User: The target is an OsmC family protein from Actinomycetota.

Target sequence: MTDNSLRSVSIERTRTGHFTATNARGGTIGFGTGSGTGSGTGSGTEDGTGFTPVELLLAAIGGCTAADADVATARHEEPTEFTVTVSGDKISDELGNRMTDLTVTFTVRFPDGAPGDRARAILPRAVTASHERLCTVSRTVEIGTPVTATVADV

Starting minibinder: QPSFRFSRREVRTLRRLLRRLNRIARRNPENARRRIMRALDRMSQSDQDILQDASLGPIEVEDEEEEEEERELLRILEPVQDYLYQYFFPF

A model of the two together, with the target as the first chain:
């Protein structure tokens, strides 16, 4: 009764360097630790094209704002192109490994006409509103929410 | 870069809708979220569209020199803005 707010995933190691995350609805995504892992969405691929944990973070950051922008604009007009590029630099210092200089760039096109004009006009507001208030992912990263890790007795 | 602006007709609708939502919130603060969500469910798509656009603020009106009206609309938006976020952008 108390926790409509809970979000949870389970991660299972399927073999060295390969993992599957499963959510409460039965959805799955595969990922791995780098080149040669072949991990991808749903099931890993053998060609080494799967995602790493850092890339999942980037996808989460861009995808969260993308979802807000999509809702805000699509009611006015369907886009003919909607691409979000997320990048940053991995650094190492005395505090450890982390990402810095995170950048999210929207490349979005709409048809000519009044509906497209309104969609183009609302897009920057949606991106700003998402970054400043709506996007749980971006907000969590910006604030630096602490993470507690424990090892269960088995 | 075109700026998003509300038409005169949209402003009249927006003011009416925001005042309604504020009344709901004030009458029963303990149940405001549930009641506002139900009110939003019962609104036409056109009314929802106007509220969704407004929730992203700021509110700008086509016929410039309406700064006082824009400030007033923002004031009545603020108390219900988070409910609108939650309804339209639940991610």
């Amino acid at each position: 009764m108390t926790d409509n707010s809970l979000r949870s995933v389970s991660i299972e190691r399927t073999r060295t360097g390969h993992f599957t995350a499963t959510n409460a609805r039965g959805g799955t995504i595969g990922f791995g630790t780098g080149s040669g892992t072949g991990s991808g969405t749903g099931s890993g691929t053998e060609d080494g094209t799967g995602f790493t944990p850092v890339e999942l973070l980037l996808a989460a950051i861009g995808g969260c704002t993308a979802a807000d922008a999509d809702v805000a604009t699509a009611r006015h007009e369907e886009p003919t192109e909607f691409t979000v590029t997320v990048s940053g630099d991995k650094i190492s210092d005395e505090l450890g490994n982390r990402m810095t200089d995170l950048t999210v760039t929207f490349t979005v096109r709409f048809p000519d006409g009044a509906p497209g004009d309104r969609a183009r006009a609302i897009l920057p507001r949606a991106v700003t509103a998402s970054h400043e208030r709506l996007c749980t992912v971006s907000r969590t990263v910006e604030i630096g929410t602490p993470v507690t890790a424990t090892v269960a007795d088995v | 870069q075109p700026s998003f602006r509300f038409s005169r007709r949209e402003v009249r609708t927006l003011r009416r809708l925001l005042r309604r939502l504020n009344r709901i919130a004030r009458r029963n603060p303990e149940n405001a979220r549930r009641r506002i969500m139900r009110a939003l469910d019962r609104m036409s798509q056109s009314d929802q569209d106007i509220l969704q656009d407004a929730s992203l603020g700021p509110i700008e009106v086509e016929d410039e020199e309406e700064e006082e009206e824009e400030r007033e609309l923002l004031r009545i938006l603020e108390p219900v803005q988070d409910y609108l976020y939650q309804y339209f952008f639940p991610f």

All structures and outcomes here come from a prediction model, not from measurement, so real binding may differ.

In the first round, what do the binder replacements D53E and P58V do?

Expert: The variant is far inferior by the score, so the starting design remains the incumbent. Binder Asp53 hydrogen-bonds to target His76, while Pro58 rests against target Arg125 and makes a backbone hydrogen bond to it. After the replacements, the complex cannot be modelled reliably, leaving no new contacts to interpret.

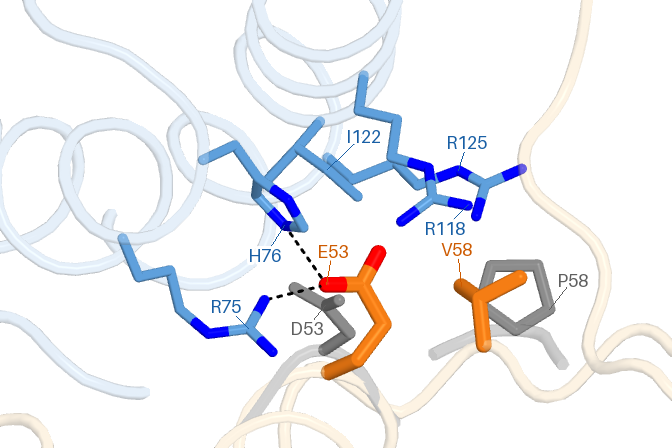
D53E and P58V near target His76, Arg118 and Arg125, with old side chains gray, new ones orange and target residues blue. Only one of the repeated predictions is pictured each time, with dashes for its possible hydrogen bonds; the text goes by what most predictions agree on, which may be fewer bonds.

User: What about G57E with F91Y?

Expert: By the score, this pair is inferior and is dropped. Glu57 forms a salt bridge with target Arg125, which glycine only grazes. However, the binder's terminal Phe91 lies against target Ala67 and Val71, and Tyr91 leaves that patch. Binder Phe4 also loses target His76 and Ile122. The lost packing may outweigh the new charge pair.

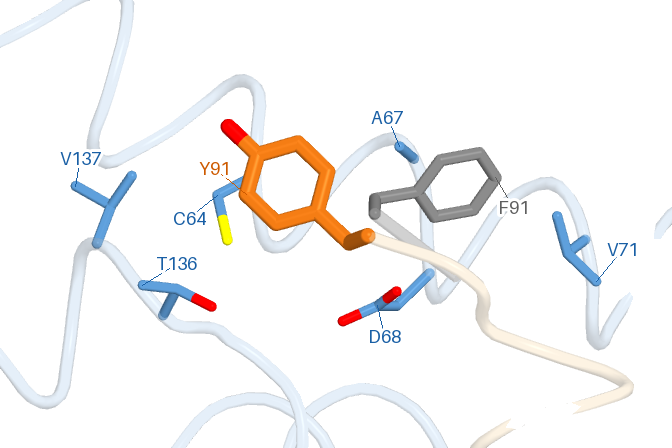
F91Y with target Cys64, Ala67, Val71 and Thr136.

User: And D53Y with F91H?

Expert: That is inferior by the score too, and the incumbent stays. Tyr53 gives up aspartate's hydrogen bond to target His76 and settles against Ala121, Ile122 and Arg125, while binder Phe4 loses several contacts nearby. His91 trades nonpolar packing for a hydrogen bond to target Asp68. Either exchange could be costly.

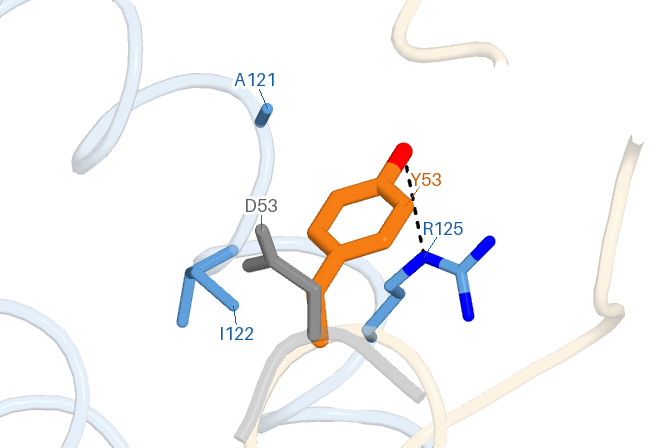
D53Y beside target Ala121, Ile122 and Arg125, with the old binder laid onto the new pose.

User: How do E10Q and F88M fare?

Expert: The score marks them inferior, so neither is kept. Glu10, in the binder's first helix, forms a salt bridge with target Arg118 that neutral glutamine cannot make. Position 88 only brushes the target as either phenylalanine or methionine. The missing charge is a plausible cause, though binder Phe4 and Gln52 also lose contacts.

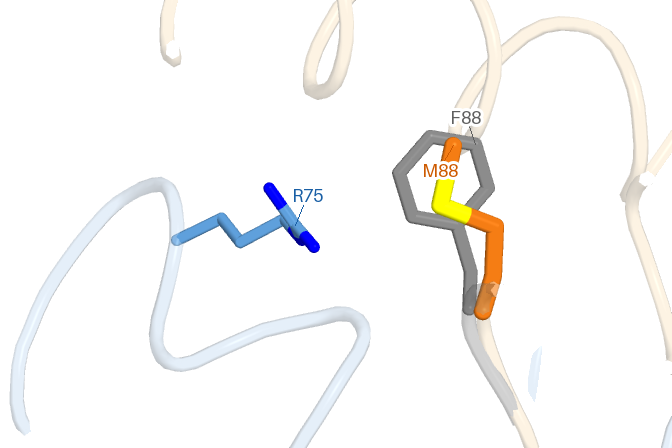
F88M near target Arg75.

User: What happens with R5K and F91Y?

Expert: They are about level by the score, and the incumbent is retained. Lys5, like the arginine before it, hardly reaches target Arg118. This time Tyr91 stays against target Ala67, losing Val71 but adding a backbone hydrogen bond to Thr136. Tyrosine therefore seems tolerable here, perhaps when it holds part of the nonpolar patch.

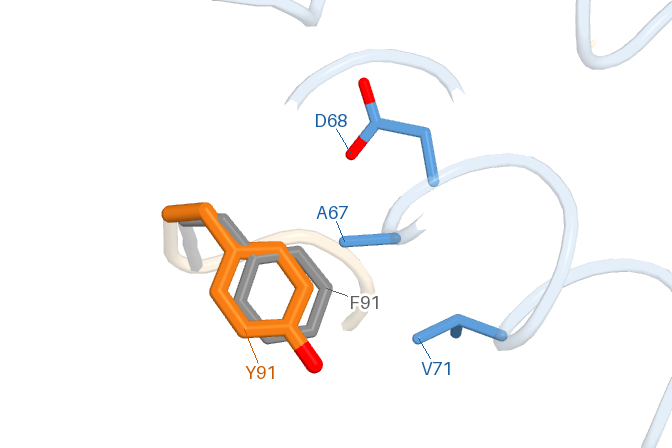
F91Y with target Ala67, Asp68 and Val71.

User: What do F4L and G57K give?

Expert: They give a design inferior by the score, which is set aside. Phe4, in the binder's opening loop, spreads over target His76, Arg118, Ala121 and Ile122, whereas the smaller leucine packs only against Arg118 and Arg125. Lys57 makes little contact and puts a positive charge near target Arg125. Reduced coverage and repulsion could both contribute.

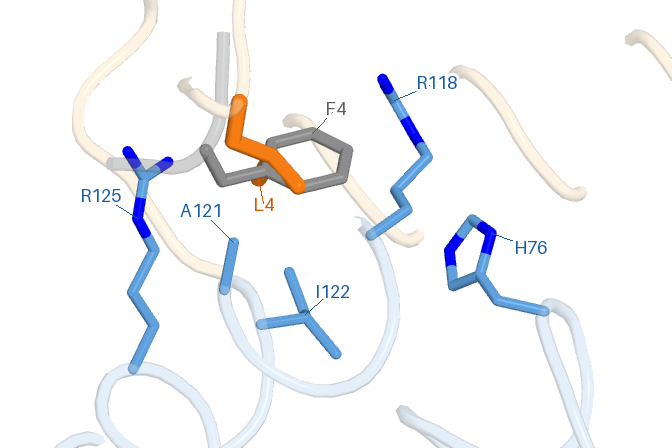
F4L among target His76, Arg118, Ala121, Ile122 and Arg125.

User: How about Q52M with Y85H?

Expert: This variant is superior by the score and becomes the incumbent. In the binder's third helix, Gln52 hydrogen-bonds to the backbone of target Val71 and leans on Arg75. Met52 gives up the bond and lies against Ala72 and Arg75, where a flexible nonpolar chain may suit a methyl group and arginine's hydrocarbon stem. His85, in the fifth helix, keeps tyrosine's contact with target Leu134 but loses Arg133. Binder Gln48 also gains a hydrogen bond to target Arg75, and Asp53 a salt bridge with Arg118. Neither replacement can be credited alone.

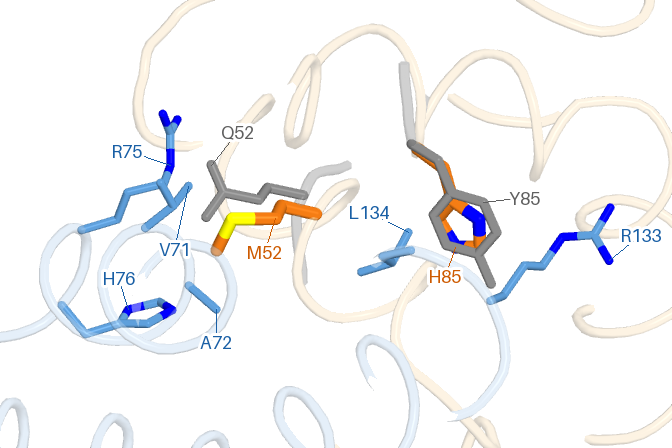
Q52M and Y85H with target Val71, Ala72, Arg75, Arg133 and Leu134.

User: What do Q45R and L74D do on that background?

Expert: The result is superior by the score, so both join the incumbent. Binder Gln45 scarcely meets target Arg75, but the longer Arg45 packs against it and hydrogen-bonds to its backbone. That may compensate for bringing two positive charges together. Position 74, in the binder's fourth helix, has no lasting target contact before or after, so the contacts cannot explain any part it plays.

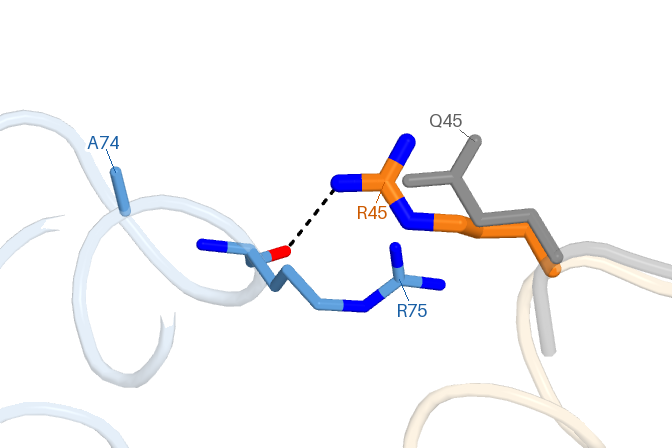
Q45R beside target Ala74 and Arg75.

User: What about Q48W, H85V and F91W together?

Expert: By the score they are far inferior, and all are discarded. Trp48 packs against target Arg75 but loses glutamine's hydrogen bond, and binder Arg45 and Phe88 lose contacts with that arginine too. Val85 still touches target Leu134, while Trp91 keeps Ala67 and Val71 and adds a hydrogen bond to Asp68. Disruption around target Arg75 may matter more than that addition.

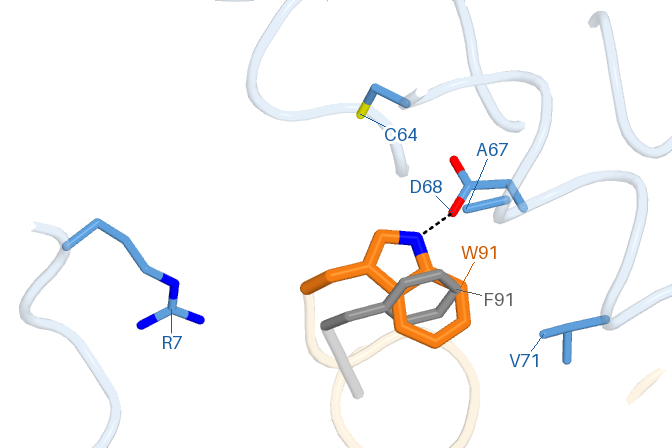
F91W with target Ala67, Asp68 and Val71.

User: And R45Q with L56F?

Expert: The incumbent holds, as this pair is inferior by the score. Returning to Gln45 removes the packing and backbone hydrogen bond with target Arg75. Binder Leu56 sits against target Arg125, Ala126 and Ala129, and phenylalanine extends this to Ala72 and Ile122. Yet binder Asp53 loses its backbone hydrogen bond to target Arg125, so the ring may be crowding its neighbors.

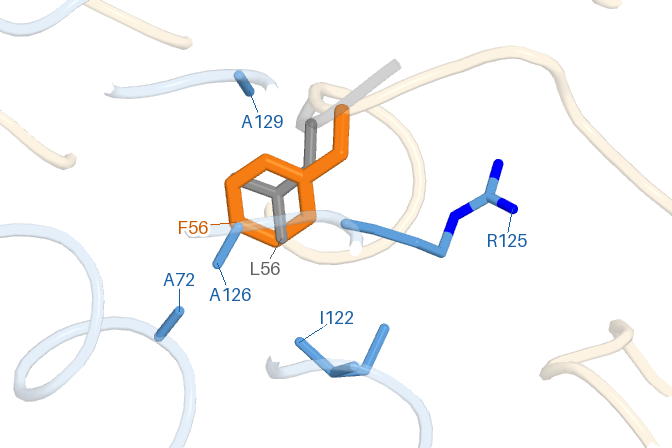
L56F among target Ala72, Ile122, Arg125, Ala126 and Ala129.

User: How does D53E fare with F91V?

Expert: It comes out inferior by the score and is not adopted. Glu53 preserves the hydrogen bond to target His76 and the salt bridge with Arg118, but loses aspartate's packing on His76 and backbone bond to Arg125. Val91 no longer reaches target Ala67 or Val71. One side chain may be too long and the other too short.

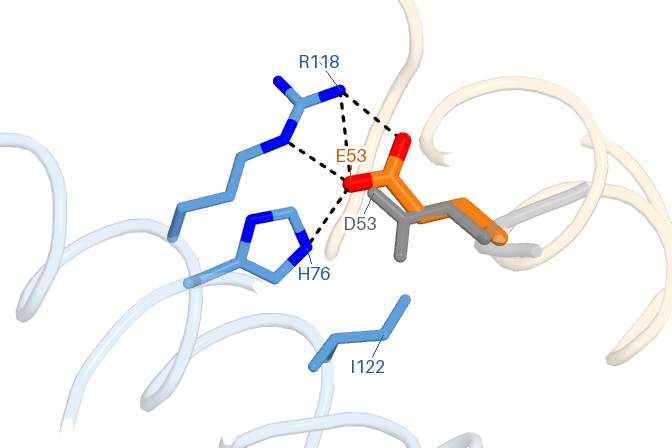
D53E with target His76, Arg118 and Ile122.

User: What if L56F comes with F6Y?

Expert: The score rates that inferior, leaving the incumbent unchanged. Binder position 6 only skims target Arg118 with either ring. Phe56 again touches more of the target than leucine, and again binder Asp53 loses its backbone bond to target Arg125. The repeat suggests that phenylalanine fits poorly here, although it is never tested alone.

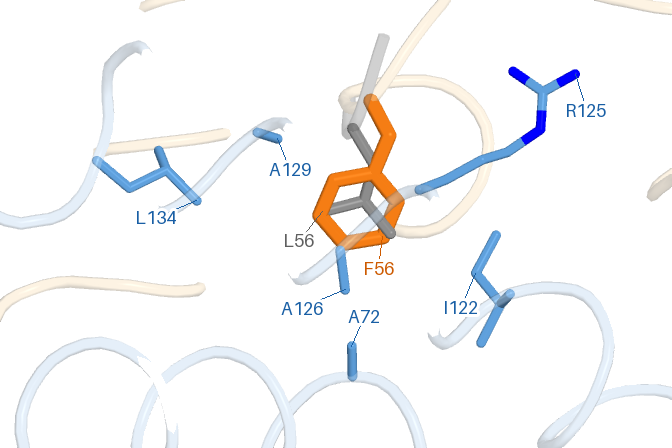
L56F with target Ala72, Ile122, Arg125, Ala126, Ala129 and Leu134.

User: What comes of E10W, F89M and F91Y?

Expert: This trio is far inferior by the score and is dropped. Trp10 replaces the salt bridge to target Arg118 with packing. Phe89, in the binder's tail, covers target Asp68, Val71, Ala72 and Leu134, but methionine keeps only Asp68 and Leu134. Tyr91 retains its patch and adds hydrogen bonds, so the losses at binder positions 10 and 89 are the likelier causes.

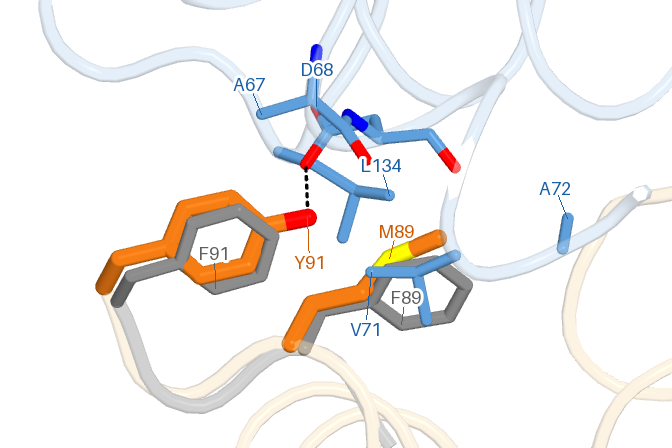
F89M and F91Y against target Ala67, Asp68, Val71, Ala72 and Leu134.

User: And M52A with L56A?

Expert: Far inferior by the score, they are not carried forward. Ala52 keeps target Arg75 but cannot reach Ala72 as methionine does. Ala56 only grazes target Arg125, Ala126 and Ala129, where leucine packs, and binder Arg45 loses its packing on target Arg75. Shortening both side chains probably leaves a nonpolar part of the interface underfilled.

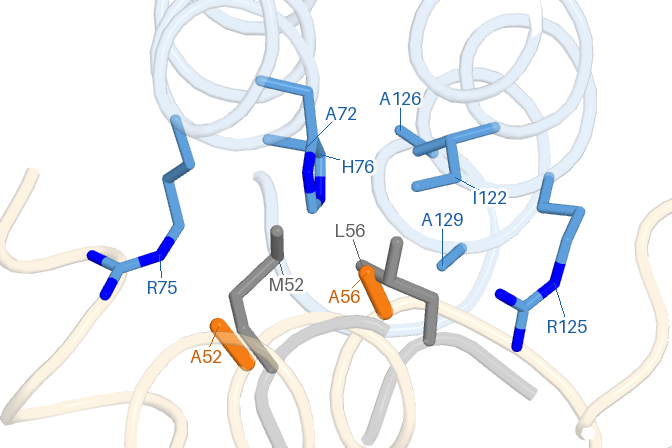
M52A and L56A facing target Ala72, Arg75, Arg125, Ala126 and Ala129.

User: What do P2R, D49N and I50L do?

Expert: Together they are superior by the score and form the new incumbent. Binder Asp49 has a salt bridge with target Arg75 and touches His76. Asn49 instead packs against Arg75 and hydrogen-bonds to both its side chain and backbone, which an amide can do as both donor and acceptor. Binder Ala54 gains a backbone bond to target Arg125, while Arg45 loses its bond to target Arg75. Position 2 has no persistent contact either way, and Leu50 comes just within reach of target Arg118. Asn49 offers the most direct explanation, but its effect is not isolated.

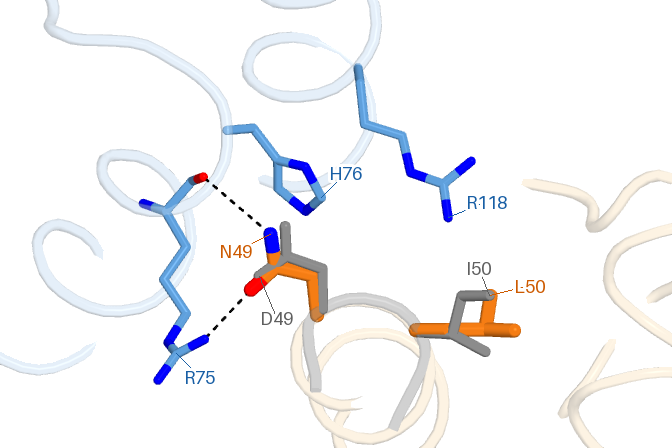
D49N and I50L near target Arg75, His76 and Arg118.

User: Which design is best overall?

Expert: The current incumbent, which carries P2R, Q45R, D49N, I50L, Q52M, L74D and Y85H. It is far superior to the start by the score, and its interface is predicted with confidence.

Its sequence is: QRSFRFSRREVRTLRRLLRRLNRIARRNPENARRRIMRALDRMSRSDQNLLMDASLGPIEVEDEEEEEEERELDRILEPVQDYLHQYFFPF

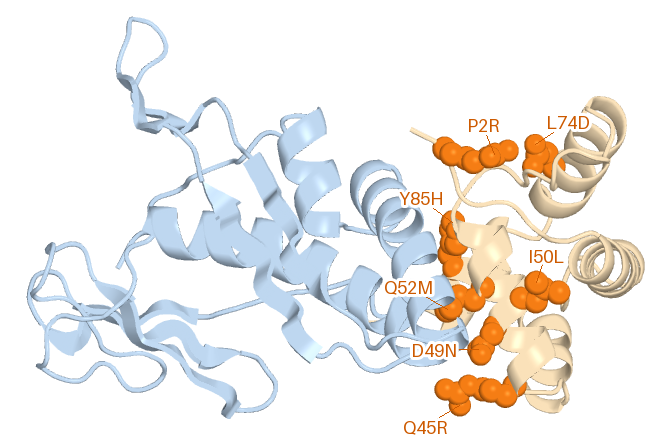
The whole final complex, with the target pale blue, the binder pale orange and side chains that differ from the start as orange spheres.

User: What does this target want from a binder?

Expert: The predictions favor a third helix that mixes hydrogen bonding with well-sized nonpolar side chains. Binder Gln48 and Asn49 offer polar amides to target Arg75, with Arg45 packed alongside. Met52 covers target Ala72 and Arg75, and Leu56 fits against Arg125, Ala126 and Ala129. The short, acidic Asp53 links target His76 and Arg118, while backbone bonds from binder positions 53, 54, 57 and 58 hold target Arg125.

On the flanks, the predictions favor acidic binder Glu10 opposite target Arg118 and aromatic Phe4 near Ile122. Binder His85 and Phe89 meet target Leu134, Phe89 also covers Val71 and Ala72, and Phe91 lies against Ala67, where tyrosine can be tolerated.

They disfavor designs that shrink binder positions 4, 52, 56 or 91, enlarge 48, 53 or 56, neutralize Glu10 or remove the ring at 89. Extra contacts do not reliably help when existing ones are lost. Since every round combines replacements, these preferences for individual positions remain inferences.